# Editing a minibinder against endoribonuclease YbeY

This site poses a mixed chemical problem. An exposed strand offers backbone hydrogen bonds, and beside it lie aromatic and aliphatic side chains bordered by charged ones. A binder has to cover the greasy surface while replacing the water it strips from polar groups.

The target is endoribonuclease YbeY from the Patescibacteria group: MAKSVNKKNFEILNKTKTNSSIDELVFADVKSAVLGNDYELSLVIVGKNEIRRLNKSYRNVDEATDILSFTVSGKEGEIFLCPEIALKEAPRFGRNYDNFMKFLFIHGLTHLKGFEHSSKMESEEKKTRKKFRV

The starting design is a 69-residue minibinder: SRHYIRPDDAELLIKMIEDHLARLRRAPRGERRQRRRLIRFITRLIAQLREVGEPAAADRFSRQLARFL

Backbone model:
Amino acid sequence: MAKSVNKKNFEILNKTKTNSSIDELVFADVKSAVLGNDYELSLVIVGKNEIRRLNKSYRNVDEATDILSFTVSGKEGEIFLCPEIALKEAPRFGRNYDNFMKFLFIHGLTHLKGFEHSSKMESEEKKTRKKFRV
Amino acid sequence: SRHYIRPDDAELLIKMIEDHLARLRRAPRGERRQRRRLIRFITRLIAQLREVGEPAAADRFSRQLARFL
């Protein structure tokens, strides 16, 4: 069943048949802290097959991944997050599922804020993770 | 990292517009905020498609979107 949170210009849509088990209020707080309330963000929870199709379609890489994020403008973006893949990958990062979902979300938000792969991006992510105990 | 995408070519923009239109067609009628968000998102993507040199495709998508306005 699709689910959305429409406060702070932030919508969460679950397109899977299962509960993602994310703390939506925390996710909304993190989004506001990183991107501000005026940024229009959609977080779409998808299954393995859907994110594989998106990854192939958008990046020409035919494999499932844990997260895809893209911007439409400096004020709008969308994040696709796959709980199934995140659950499998979390142990590799020494994190449980709930923590790793936040870790991935913060990573995606940092990209949408305008950071590229760099030590500066890592530093910004680390600040956000500390603030939210991730 | 990990799969951040800034759409900057027509092929990618077309695929994204098609995906979002499909989501709009399936959105429940009572989900007015979801529908408005999708319409705005698609409108932005269509504008970018026009900017990258595909005005005919952008016009076709605009007509498809108009049925939901």
């Amino acid at each position: 069943m699709a689910k959305s949170v429409n406060k702070k210009n932030f919508e969460i849509l679950n397109k899977t048949k299962t509960n993602s088990s994310i703390d939506e209020l925390v996710f909304a707080d993190v989004k506001s802290a990183v991107l501000g309330n005026d940024y229009e963000l959609s977080l779409v929870i998808v299954g393995k097959n859907e994110i594989r199709r998106l990854n192939k379609s958008y990046r020409n890489v035919d494999e499932a991944t844990d997260i895809l994020s893209f911007t439409v403008s400096g004020k709008e973006g969308e994040i696709f997050l796959c709980p199934e893949i995140a659950l499998k990958e979390a142990p590799r990062f020494g994190r449980n599922y709930d923590n790793f979902m936040k870790f991935l979300f913060i990573h995606g938000l940092t990209h949408l804020k305008g950071f590229e792969h760099s030590s500066k991006m890592e530093s910004e992510e680390k600040k956000t993770r500390k603030k939210f105990r991730v | 990292s990990r799969h951040y995408i800034r759409p900057d070519d027509a092929e990618l923009l077309i695929k994204m517009i098609e995906d979002h239109l499909a989501r709009l067609r399936r959105a429940p009628r009572g989900e007015r905020r979801q529908r408005r968000r999708l319409i705005r998102f698609i409108t932005r993507l269509i504008a970018q498609l026009r900017e990258v040199g595909e005005p005919a495709a952008a016009d076709r998508f605009s007509r498809q979107l108009a049925r939901f306005l």

All structures and binding effects here come from prediction, not from experiments. The binder meets the target with a short N-terminal strand and two helices. Each step edits the running best and is compared with it. Residues belong to the binder unless labelled as the target's.

## Step 1: L12F and R40L

L12, in the first helix, rests against target Y58, while R40, in the second, forms salt bridges with target E40 and E76. The variant is expected to be a much weaker binder. It has no reliable pose, so crowding by phenylalanine and the loss of charge pairing are only possible explanations.

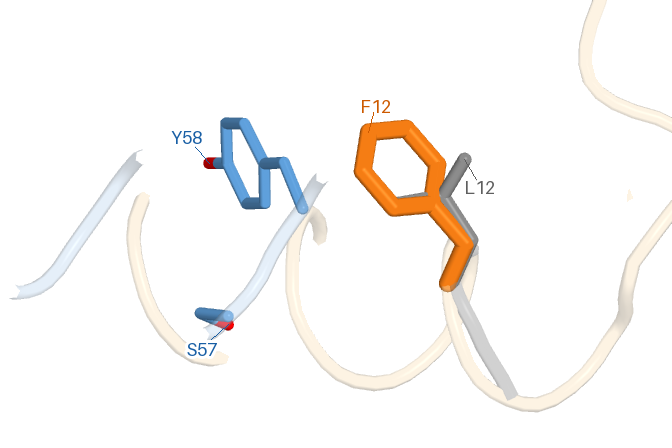
L12F, overlaid on the earlier pose near target S57 and Y58, with the old side chain gray, the new one orange and target residues blue. In every panel, a dashed line is a polar contact in that particular model; the description keeps to bonds found in a majority of the models.

## Step 2: R23K and R37N

R23, in the first helix, pairs with target E78 but lies near the like charge of target K15. R37, in the second, contacts target S42 and pairs with target E11. These edits are predicted to weaken binding greatly. The model cannot place the binder confidently; lysine keeps a positive charge, but asparagine cannot form a salt bridge, which may matter.

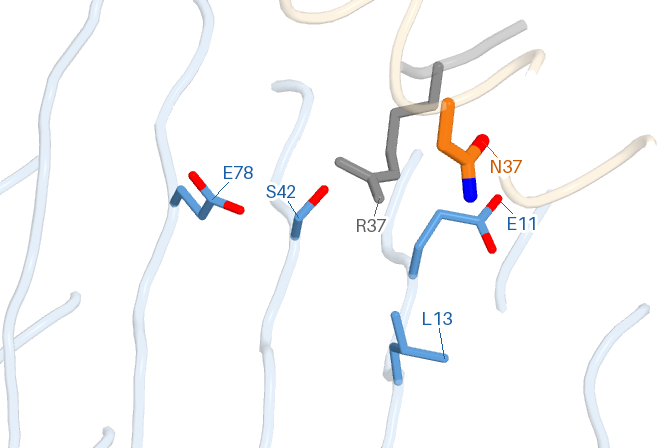
R37N with target E11, L13, S42 and E78.

## Step 3: P7E

P7, in the loop after the strand, only grazes target T71. Glutamate here is expected to make a far weaker binder. The pose becomes uncertain, and so small a contact hardly explains why. Proline may hold the loop in a useful shape.

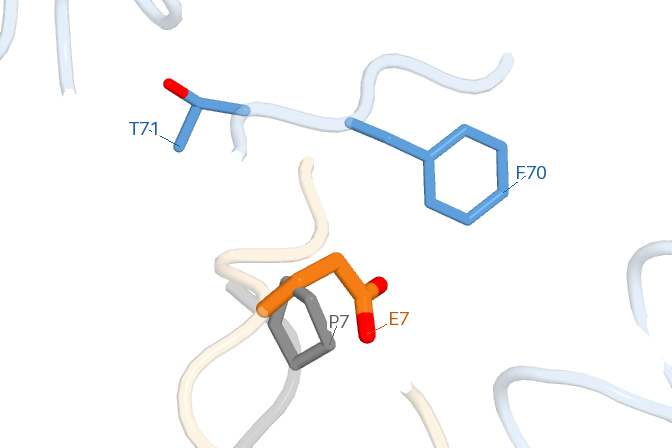
P7E near target F70 and T71.

## Step 4: I5L and L12K

I5 lies against target Y58, R59 and F70, and its backbone bonds to target S69 and T71. L12 also touches target Y58. The pair is predicted to weaken binding. No dependable pose emerges, but leucine favors strands less than isoleucine does, and lysine brings charge to a hydrophobic patch.

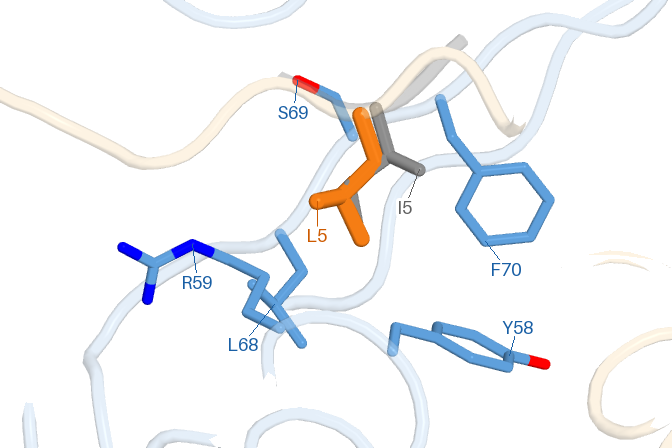
I5L among target Y58, R59, L68, S69 and F70.

## Step 5: R2G and E11T

R2, just before the strand, contacts target I67 and H107 and pairs with target D66. E11, in the first helix, has no steady target contact. This variant is expected to be a much stronger binder, and both edits enter the running best.

G2 merely brushes target H117 and T11 makes no steady contact, while the backbones of K15 and M16 gain hydrogen bonds to target Y58. Removing a bulky side chain may let the binder settle better, though neither edit is tested alone.

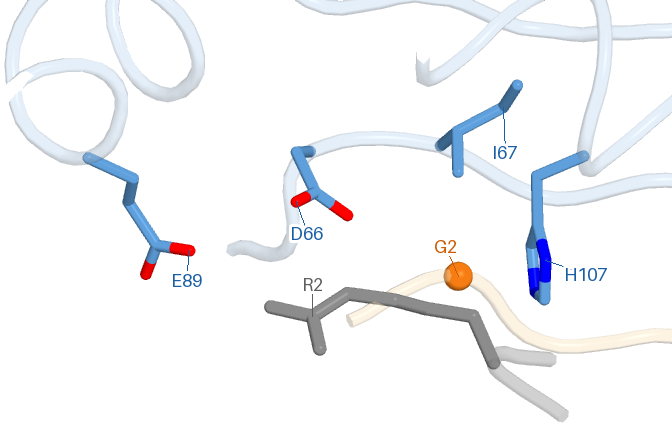
R2G near target D66, I67, E89 and H107.

## Step 6: Y4V

Y4, on the strand, lies against target S69, H111 and L112 and hydrogen-bonds to target T71. The edit is predicted to weaken binding sharply. Valine keeps only the contact with target H111, and R37 and F41 lose packing with target E40. In this sequence context, the tyrosine may help position the binder.

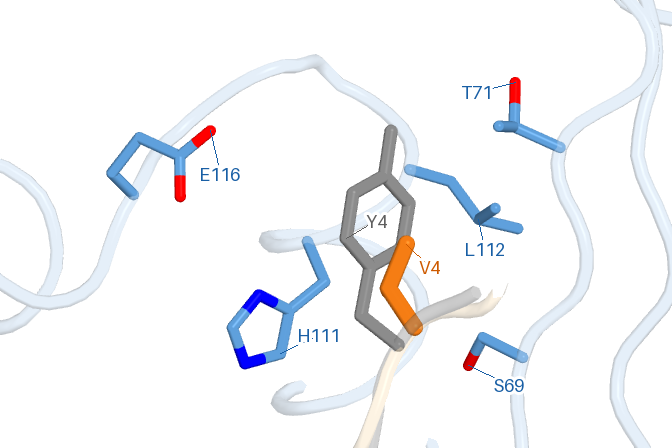
Y4V with target S69, T71, H111 and L112.

## Step 7: H3Y and R37Y

H3 touches target T65 and pairs backbones with target S69, while R37 forms salt bridges with target E11 and E40. A much weaker binder is expected. Y3 extends its contacts to target R59, I67 and L68, but Y37 only rests against target S42. The lost charge pairing plausibly outweighs the added contact.

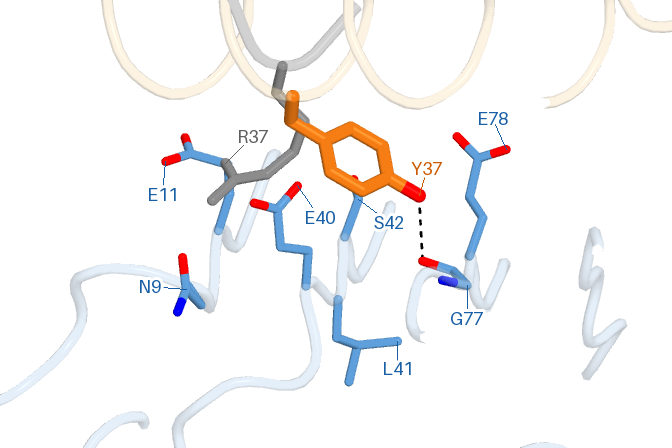
R37Y near target E11, E40 and S42.

## Step 8: E31M and Q34R

E31, in the loop between the helices, has no steady target contact, and Q34 touches target L13. Together the edits are predicted to weaken binding substantially. M31 stays clear of the target, and R34 gains a salt bridge with target E11, while R37 and F41 lose packing with target E40. That shift may contribute, but the contacts do not settle the cause.

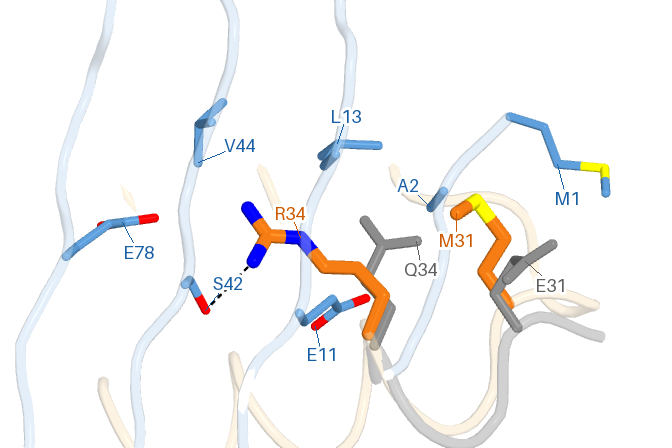
Q34R and E31M, with target E11, L13 and S42.

## Step 9: R33K and R37N

R33, in the second helix, touches target N6 and bonds to the backbone of target K7. R37 pairs with target E11 and E40. The result is expected to be a far weaker binder. K33 loses the backbone bond, N37 offers just a hydrogen bond to target E11, and K15 and M16 lose their bonds to target Y58. Shorter, neutral asparagine probably cannot do the arginine's job.

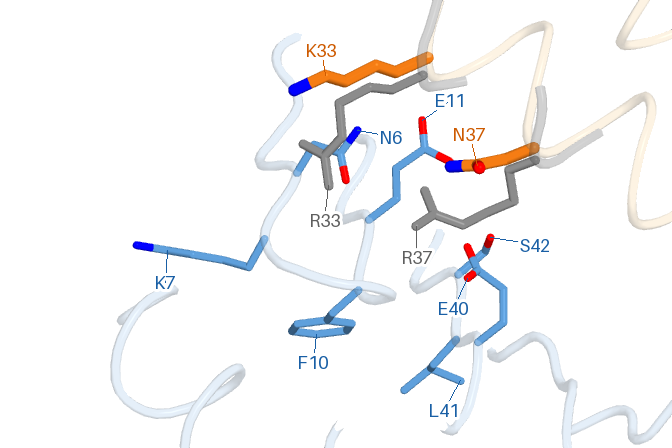
R37N and R33K near target N6, K7, E11 and E40.

## Step 10: G2L and H3D

G2 skims target H117, and H3 contacts target T65 and the backbone of target S69. These edits are predicted to weaken binding greatly. The L2 backbone bonds to target R59, and D3 keeps the strand pairing while touching target I67 and L68. However, K15 and M16 lose their bonds to target Y58, perhaps because bulk at position 2 shifts the binder.

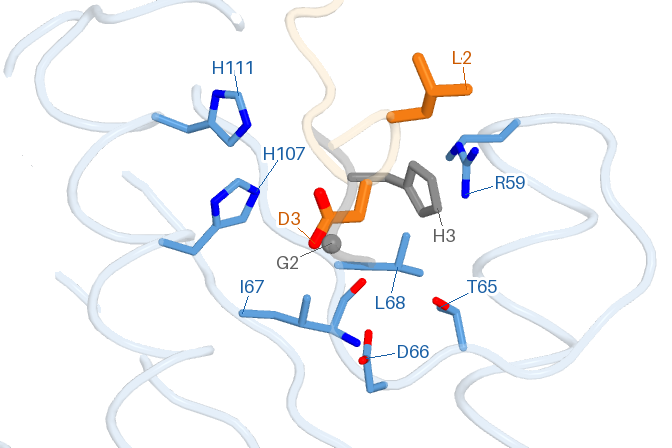
H3D and G2L near target R59, T65, I67 and L68.

## Step 11: D19Q and R37Q

D19, in the first helix, pairs with target R53 and hydrogen-bonds to target Y58, while R37 pairs with target E11 and E40. This variant is expected to be a much weaker binder. Its pose is unreliable, but both edits replace a charge with a neutral amide, so lost salt bridges are a reasonable guess.

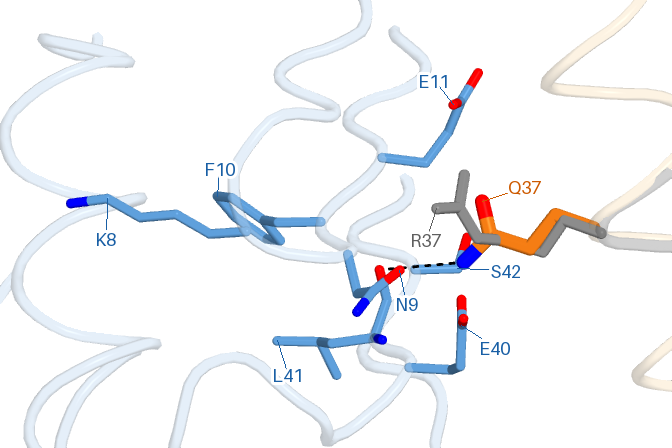
R37Q near target E11, E40 and S42.

## Step 12: S1M and G2P

S1 and G2 lightly touch target H107 and H117, respectively. The pair is predicted to weaken binding severely. M1 reaches target F93 and L104, and P2 meets target I67 and H107, yet the bonds from K15 and M16 to target Y58 disappear again. A larger, stiffer terminus may unseat the first helix.

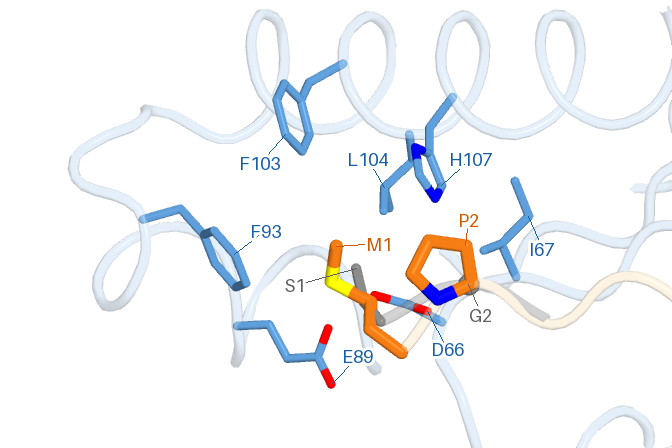
S1M and G2P near target I67, F93, L104 and H107.

## Step 13: R44S

R44, in the second helix, lies against target V72 and S73 and pairs with target E76. Serine is expected to give a stronger binder and joins the running best. S44 hydrogen-bonds to target E76, and R40 now packs against that glutamate, although D19 loses its salt bridge with target R53. A small side chain may make room while keeping a polar partner for the acid.

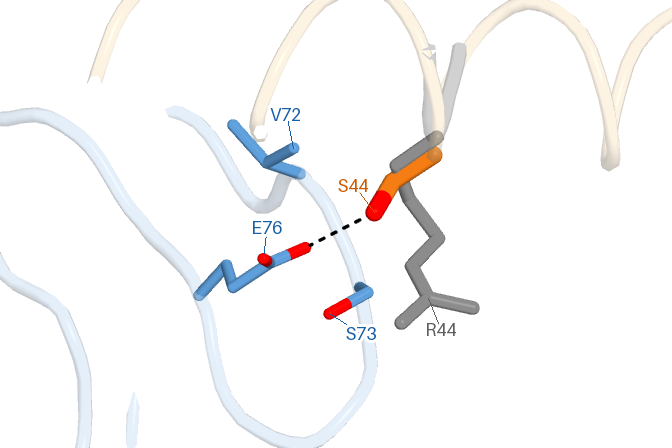
R44S with target V72, S73 and E76.

## Step 14: R32K

R32, early in the second helix, has no steady target contact. Predicted binding is essentially unchanged, so the edit is not kept. K32 also stays off the target and preserves the charge, which probably explains the tolerance. D19 regains its salt bridge with target R53, to no evident benefit.

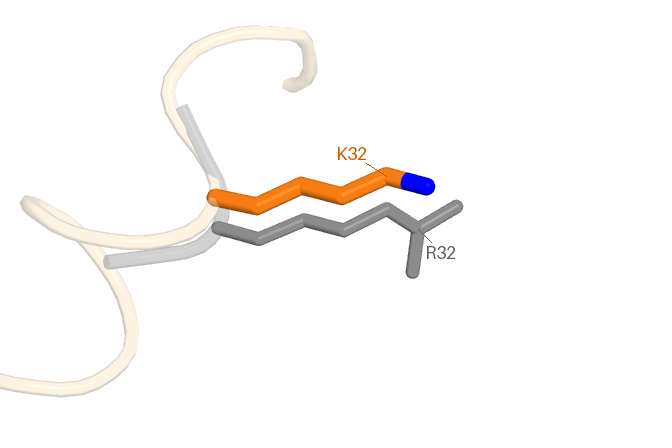
R32K, with no target residue near enough to draw.

## Step 15: H3D and Q34R

H3 now contacts target R59, T65 and L68 and pairs backbones with target I67 and S69. Q34 grazes target E11 and L13. Binding is expected to stay about the same, and the running best stands.

D3 retains the pairing with target S69 and bonds to target H107 and H111, while R34 packs against target E11 and L13. New contacts may offset lost ones. Each edit appeared earlier in a much weaker predicted binder, so partner edits or the surrounding sequence seem to matter.

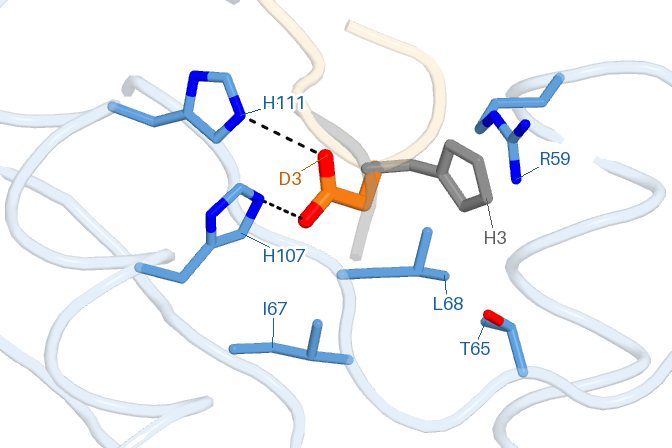
H3D among target R59, I67, H107 and H111.

## Step 16: Y4V and H20L

Y4 contacts target S69, H111 and L112 and hydrogen-bonds to target T71. H20, in the first helix, bonds to target E78. The pair is predicted to strengthen binding and becomes the running best.

V4 touches target S69 and H111, L20 scarcely reaches target E78, and R6 gains a bond to the backbone of target H111. Valine may give R6 room here. The contrast with step 6 could reflect H20L, the inherited R44S, or both.

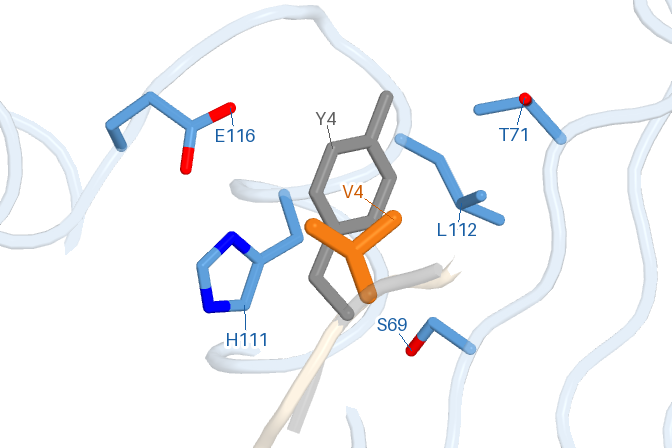
Y4V beside target S69, T71, H111 and E116.

## The final design

The best design overall carries R2G, Y4V, E11T, H20L and R44S. It has a confidently modelled interface and is expected to be a much stronger binder than the start.

Its sequence is: SGHVIRPDDATLLIKMIEDLLARLRRAPRGERRQRRRLIRFITSLIAQLREVGEPAAADRFSRQLARFL

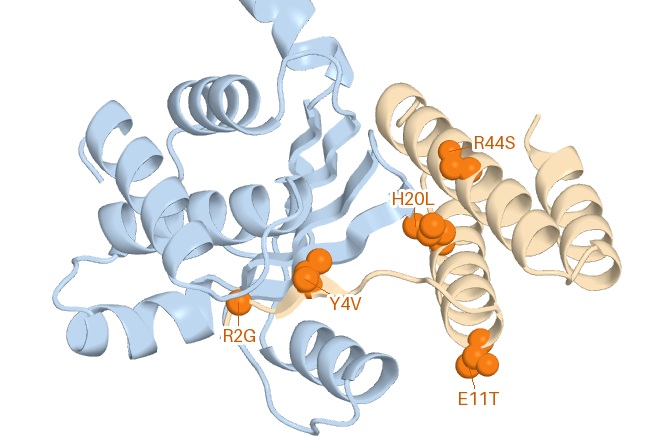
The final complex, with the target pale blue, the binder pale orange and side chains that differ from the start as orange spheres.

## What this target wants from a binder

The predictions favor a strand at positions 3 to 5 that pairs with target S69 and T71, with glycine before it and proline at 7. Hydrophobic I5, L12 and M16 cover the patch around target Y58 and F70, with D19 bonding to that tyrosine. F41 and L45 cover target V72, though neither is varied here.

At the acidic border, the predictions favor arginine at 37 for target E11 and E40, positive partners at 23 and 40, and a small polar residue at 44 for target E76. Every variant that neutralizes R37 is predicted to bind much more weakly, although each carries a second edit.

Avoid bulk at position 2, glutamate at 7, and changes that pull the first helix away from target Y58. Valine at 4 is favored only in the final sequence context, and extra contacts or salt bridges do not by themselves improve predicted binding.